Side-chain recognition between a nanobody and an ACB domain

The target was an ACB (acyl-CoA-binding) domain-containing protein from Opisthokonta. Its site was a helical surface where aliphatic and aromatic side chains lay among several lysines.

Target sequence: MSKADFDQAAADVKNLSKKPSDDELLKLYGLFKQATVGENNTSKPGMLDLKGKAKWEAWNKNKGTSQGDAQQQYINFVRQLQS

Starting nanobody sequence: QVQLVETGGGLVQPGGSLRLSCTASGFNLGIYDMRWVRQAPGKGLEWLSGIEANDGSTTYADSVKGRFTISRDNAKNTLYLQMNSLQPDDTAVYFCAALAPVSALFGTDTSDLVYWGQGTQVTVSS

A model of the two together, with the target as the first chain:
């Protein structure tokens, strides 16, 4: 899969005809972070930062997934959401 | 490979102006919400300004509102920050960065910035 397909998926996610659920949005966020930054090596946010914690957890679920595999999973998930 | 490169920093006297540029390669800058942030010596990152991909709307931190102007030129794949009325407190390394898609739906912070430049130093001193 090319970098162009990943960039196109990133653009397409803003134009989905059906608004994704919060869980789907968190999955999109986590895969994107894994695909671009790589594995989450950051400290878990404090218990009062609920939104930060949810984003952190969504990213953390992808430990062990290579950046290339995360890019492909992101592309596939965006395409699934478009169907 | 994705790259953001900031230019335009330097030494300027109080009250002076600088225009920072941030050129993207390896991706289309116009599809991302873009941010300017800075880091003063010994301090954390401070959000300064943003421009939204979908409608081009701009936002500013109170500390720079009225003095700084964000803009972009999609044809040149370049983001700009015009900085006027600079003061010593504006001394910092300035970064441009791209925000992860959909991150704004949960509230944004600097941890949501996924593509970063290496930064350009701005020093305001007489």
């Amino acid at each position: 899969m090319s970098k162009a397909d990943f960039d196109q998926a990133a653009a397409d996610v803003k134009n989905l005809s059906k608004k994704p659920s919060d869980d789907e949005l968190l999955k999109l966020y986590g895969l994107f972070k894994q695909a671009t930054v790589g594995e989450n090596n950051t400290s878990k946010p404090g218990m009062l930062d609920l939104k930060g914690k949810a984003k952190w957890e969504a990213w953390n679920k992808n430990k062990g997934t290579s950046q290339g595999d995360a890019q492909q999973q992101y592309i596939n998930f965006v395409r699934q959401l478009q169907s | 490979q994705v790259q953001l490169v900031e230019t335009g920093g330097g030494l300027v006297q109080p009250g002076g102006s600088l225009r920072l540029s941030c050129t993207a390669s390896g991706f289309n800058l116009g599809i991302y919400d873009m941010r300017w942030v800075r880091q003063a010596p010994g301090k954390g990152l401070e959000w300064l300004s943003g421009i939204e991909a979908n409608d081009g709307s701009t936002t500013y931190a109170d500390s720079v509102k009225g003095r700084f102007t964000i803009s972009r030129d999609n044809a040149k794949n370049t983001l700009y920050l015009q900085m006027n009325s600079l003061q010593p407190d504006d001394t910092a390394v300035y970064f441009c960065a791209a925000l992860a898609p959909v991150s704004a739906l949960f509230g944004t912070d600097t941890s949501d910035l996924v593509y970063w430049g290496q930064g350009t130093q701005v020093t305001v001193s007489s």

Residues are numbered sequentially along each chain, not by an antibody scheme, and all mutations were in the binder. Both the structures and the effects of mutations were inferred from computational prediction, not measured.

In the starting design, CDR1 residues I31, Y32 and D33 met target A11, F32 and K14, respectively. CDR3 supplied the rest of the interface, reaching from target L25 and L26 across Y29 and F32 to T36 and V37.

The first mutant, D112E in CDR3, was predicted to be strongly deleterious relative to the start. The aspartate had hydrogen-bonded to target Y29 and formed a salt bridge with K55, whereas the mutant could not be placed reliably. Since the charge was preserved, the extra length of glutamate was the likely problem.

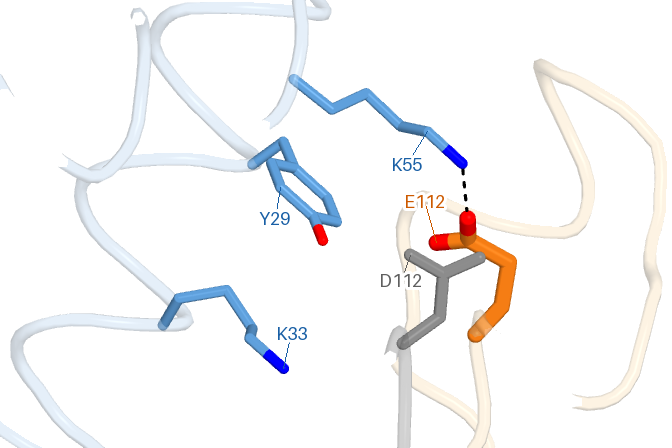
Binder D112E, with the old side chain in gray, the new one in orange, and target Y29, K33 and K55 in blue. Throughout, dashed lines are the polar contacts of just the one model drawn; a bond that most other predictions lack is treated as absent in the text.

Combining D33E in CDR1 with F106V in CDR3 was predicted to be deleterious. The salt bridge to target K14 dwindled to a glancing contact, and valine kept the phenylalanine's contact with target K55 but missed L25 and L26. Either loss could have been responsible.

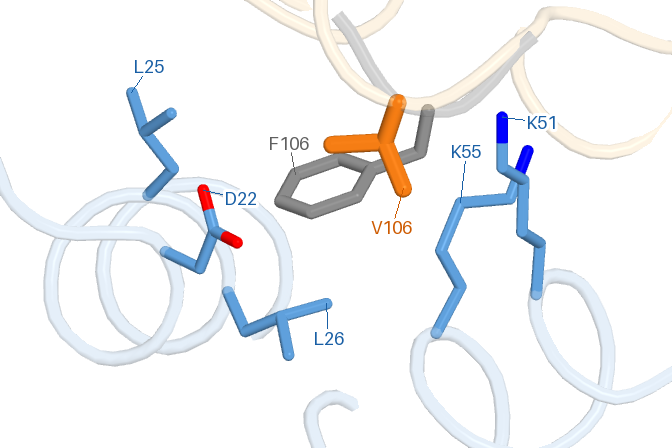
Binder F106V beside target L25, L26 and K55.

The CDR3 pair P101W and F106M was also predicted to be deleterious. Proline had rested against target F32, and phenylalanine against target L25, L26 and K55. The mutant had no dependable pose, and the two effects could not be separated.

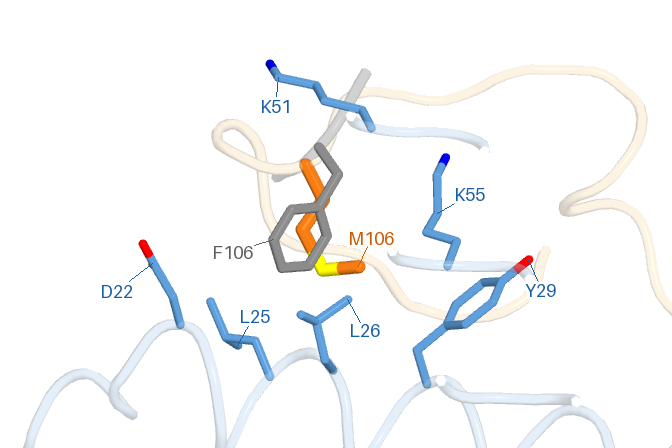
Binder F106M near target L25, L26, Y29 and K55.

A100D, in CDR3, was predicted to be deleterious. Alanine had fitted against target Y29 and F32, while the mutant's placement was uncertain. A carboxylate was probably costly to bury against these aromatic rings.

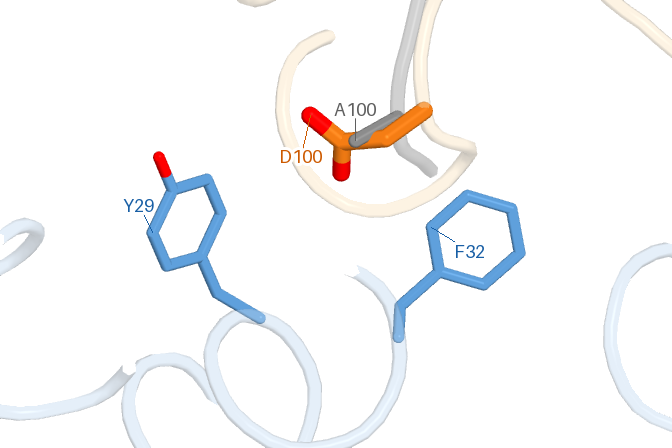
Binder A100D with target Y29 and F32.

V114D, later in CDR3, was predicted to be beneficial and gave the best design so far. Valine had lain against target F32, K33 and V37, whereas aspartate only grazed Y29 and K33. The pose shifted: binder P101 moved from target F32 to A10 and K14, and binder I31 reached target D7. The gain may have come from this reseating or from placing negative charge near a lysine, although the aspartate formed no salt bridge.

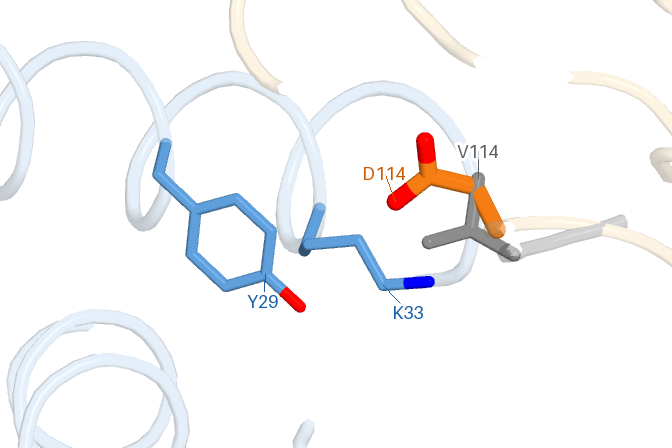
Binder V114D near target Y29 and K33, with the old binder laid onto the new pose.

On this new background, V102L in CDR3 was predicted to be deleterious. Valine had nestled against target L28, Y29 and F32. Leucine instead met target V13 and L25, and binder L105 lost its own contact with V13, suggesting that the longer side chain did not fit the valine's place.

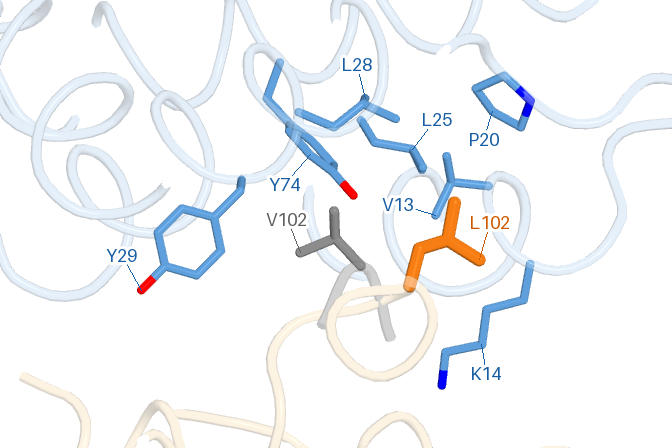
Binder V102L among target V13, L25, L28 and Y29.

Together, the CDR3 mutations G107K and D114Y were predicted to be strongly deleterious. Glycine had only skimmed target K51, and aspartate target Y29 and K33, yet the mutant gave no trustworthy pose. Repulsion between lysines and the exchange of a small acid for a bulky ring were both plausible causes.

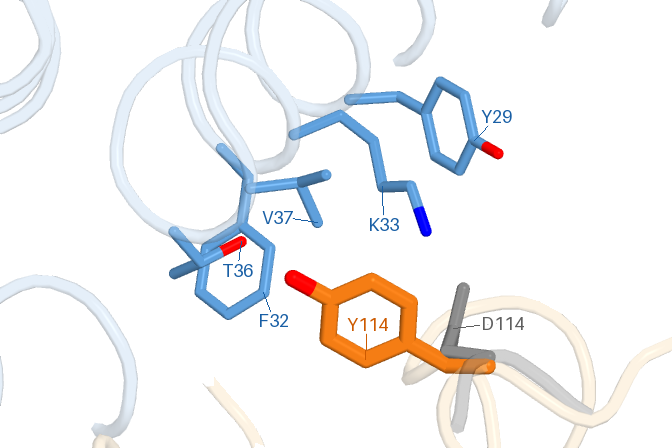
Binder D114Y, laid onto the earlier design's pose, near target F32, K33 and V37.

A mutant carrying Y32T in CDR1 and P101Y in CDR3 was likewise predicted to be strongly deleterious. The original tyrosine had contacted target F32, and the proline target A10 and K14. With the new pose uncertain, a lost aromatic contact could not be distinguished from a disturbed loop.

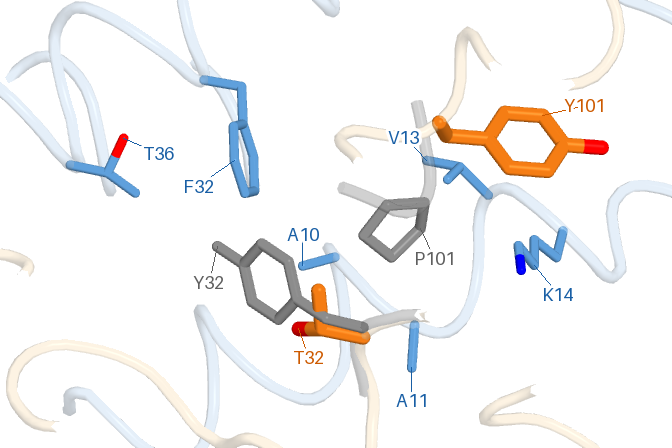
Binder P101Y and Y32T, laid onto the earlier design's pose, with target A10, K14 and F32.

L105F, in CDR3, was predicted to be beneficial and was carried forward with V114D. Phenylalanine kept the leucine's partners, target V13 and L25, and perhaps covered this hydrophobic patch more fully. Elsewhere, binder D112 gained a salt bridge with target K51, which may also have helped.

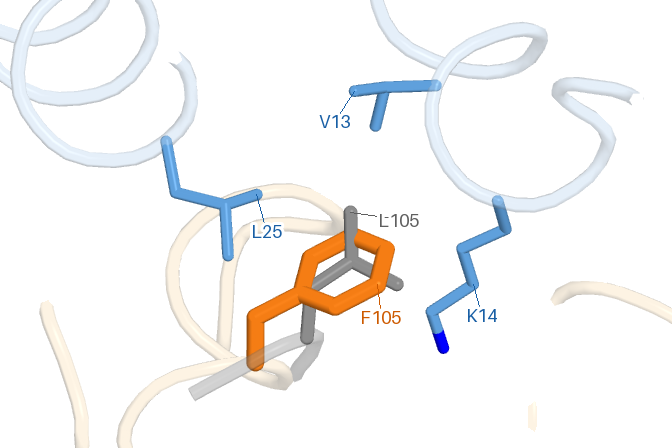
Binder L105F beside target V13, K14 and L25.

At the neighboring position, F106M alone was predicted to be strongly deleterious. Phenylalanine had contacted target L25, L26, Y29 and K55, with a backbone hydrogen bond to K51. Methionine preserved all but the Y29 contact, while binder F105 lost target V13. A flexible chain appeared to be a poor substitute for the flat ring.

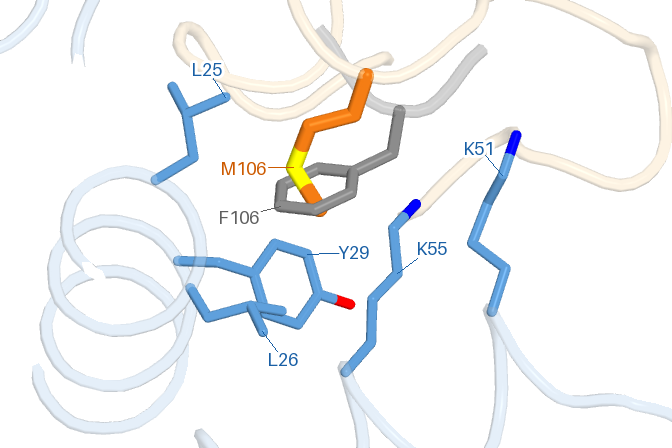
Binder F106M among target L25, L26, Y29, K51 and K55.

The CDR1 pair G26A and F27L was predicted to be beneficial, and both joined the best design so far. The old residues had only brushed target K3, and neither replacement made a consistent target contact. The contacts did not explain the gain, and neither mutation could be credited alone.

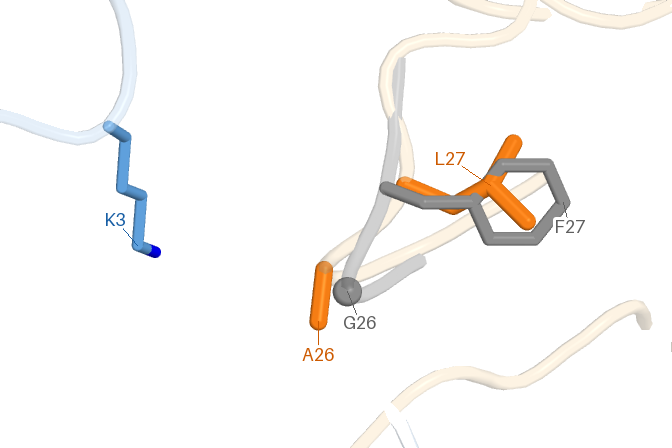
Binder G26A and F27L with target K3.

Repeated on this background, F106M was again predicted to be strongly deleterious. Methionine retained target L26 and K55 but lost L25, Y29 and the hydrogen bond to K51. In both single methionine mutants, binder V102 also parted from target F32, so the disturbance seemed to spread along the loop.

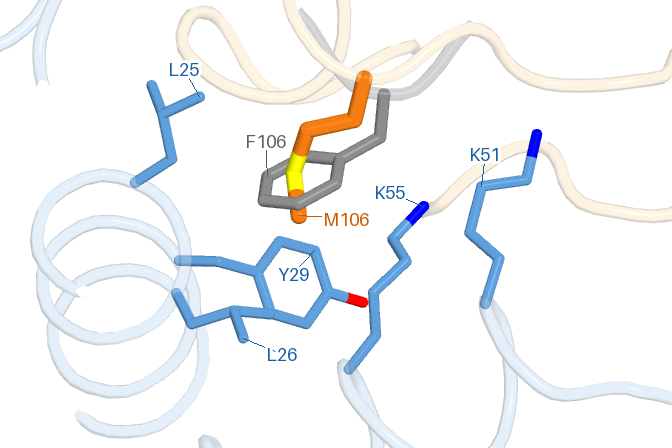
Binder F106M with target L25, L26, Y29, K51 and K55.

F106Q, too, was predicted to be strongly deleterious. No reliable arrangement replaced the contacts of the phenylalanine. A polar amide was presumably ill suited to the surface formed by target L25 and L26.

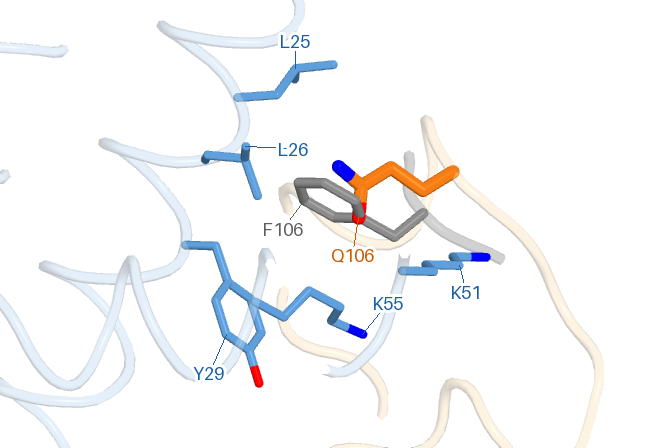
Binder F106Q near target L25, L26 and Y29.

Pairing A104S with F106I in CDR3 was predicted to be strongly deleterious. Serine gave up the alanine's marginal contact with target K14. Isoleucine still reached target L25, L26, Y29 and K55, but the backbone hydrogen bond to K51 was gone. Its branched shape may have seated the loop differently, though the serine could have contributed.

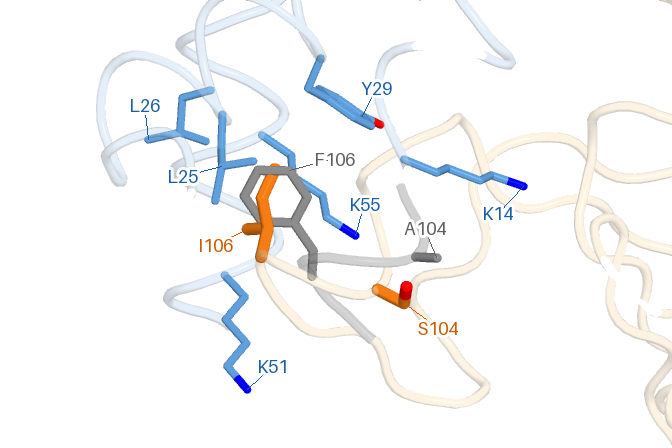
Binder F106I and A104S with target K14, L25, Y29 and K51.

Y32L with F106L was predicted to be deleterious. Binder L32 maintained the tyrosine's contact with target F32, and binder L106 kept the phenylalanine's packing partners but not its hydrogen bond to target K51. Binder V102 also lost target Y29 and F32. Reaching the same neighbors apparently did not ensure the same fit, although the loss of either ring could have mattered.

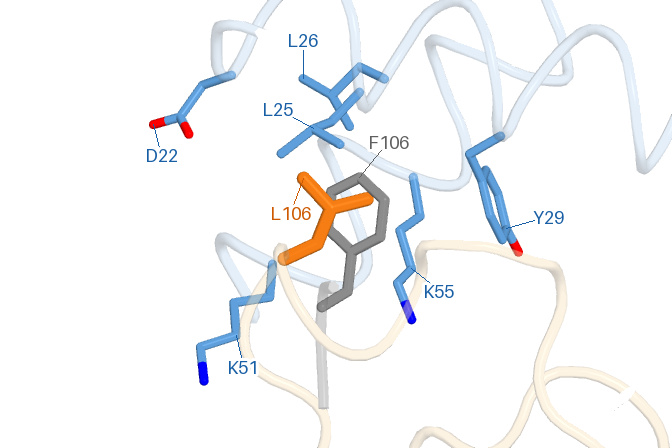
Binder F106L among target L25, L26, Y29, K51 and K55.

When F106L was combined instead with the reversion A26G, the result was predicted to be strongly deleterious. Glycine regained a faint contact with target K3, and leucine again lacked the hydrogen bond to target K51. The larger penalty hinted that binder A26 was useful, but the two leucine mutants also differed at position 32.

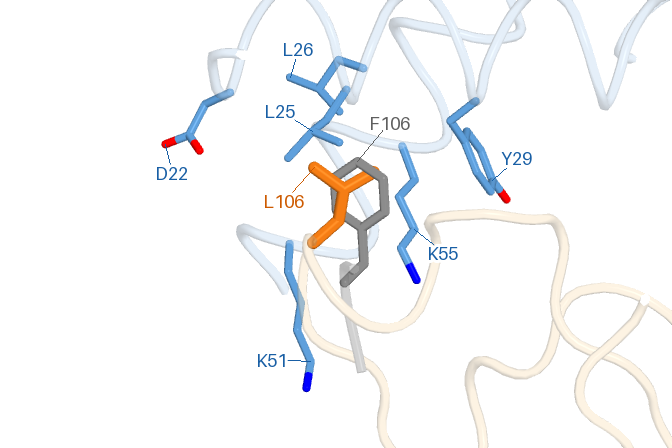
Binder F106L near target D22, L25, L26, Y29 and K51.

D112Q was predicted to be strongly deleterious. The aspartate's salt bridge with target K51 gave way to a backbone hydrogen bond with target K55. Taken with D112E, this suggested that the position needed both a negative charge and a short side chain.

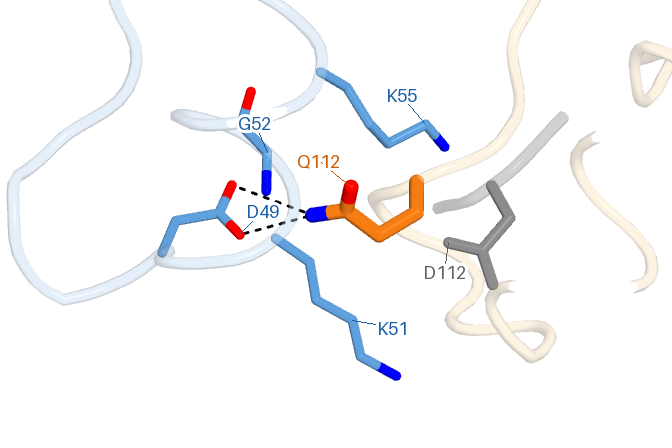
Binder D112Q beside target D49, K51 and K55.

S103D, in CDR3, was predicted to be strongly deleterious. Serine had made only light contact with target Y29, whereas aspartate formed a salt bridge with target K55. However, binder F106 lost target Y29 and binder V102 lost target F32, so the new ion pair probably came at the expense of more valuable packing.

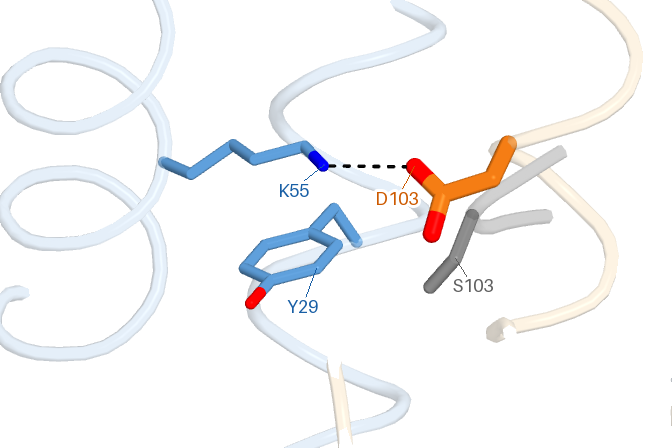
Binder S103D with target Y29 and K55.

At the end of CDR3, Y115D was predicted to be strongly deleterious. Tyrosine had covered target F32, T36 and V37 and hydrogen-bonded to T36. Aspartate exchanged all of this for a salt bridge with target K33, which seemingly could not replace a ring offering both nonpolar surface and a polar group.

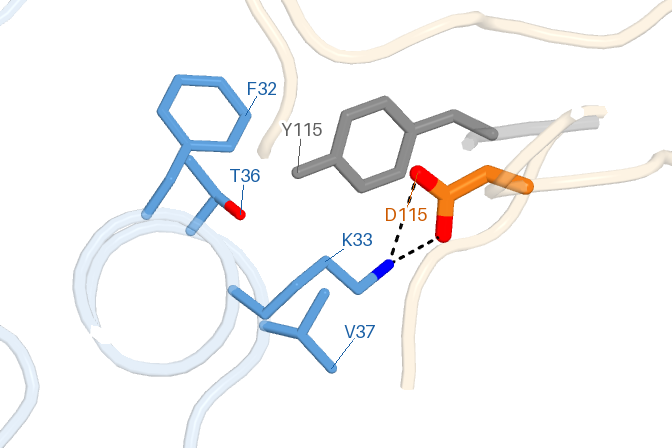
Binder Y115D among target F32, K33, T36 and V37.

The best design overall carried G26A, F27L, L105F and V114D. Together these were predicted to be strongly beneficial relative to the start, and the interface was modelled with confidence.

Final nanobody sequence: QVQLVETGGGLVQPGGSLRLSCTASALNLGIYDMRWVRQAPGKGLEWLSGIEANDGSTTYADSVKGRFTISRDNAKNTLYLQMNSLQPDDTAVYFCAALAPVSAFFGTDTSDLDYWGQGTQVTVSS

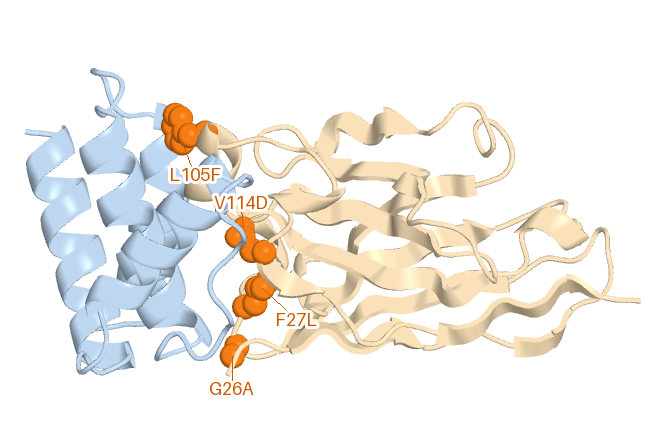
The final complex, with the target in pale blue, the binder in pale orange, and side chains that differ from the start as orange spheres.

Against this target, the predictions favored an interface carried by hydrophobic CDR3 residues of particular shapes. Binder F106 lay against target L25, L26, Y29 and K55, and every mutant that replaced it fared worse. Aromatic rings were also preferred at binder 105, against target V13 and L25, and at binder 115, against target F32, T36 and V37. Compact nonpolar residues suited binder 100 and 102, beside target F32.

Around this core, the predictions favored aspartate at binder 112, paired with target K51, and at binder 114, near target K33. Support for binder D33, paired with target K14, and for binder A26, L27, Y32 and P101 came only from double mutants. The changes to avoid were lengthening binder 102 or 112, neutralizing 112, and placing aspartate at 100, 103 or 115. New salt bridges were not favored where they displaced packing against the target's aromatic residues.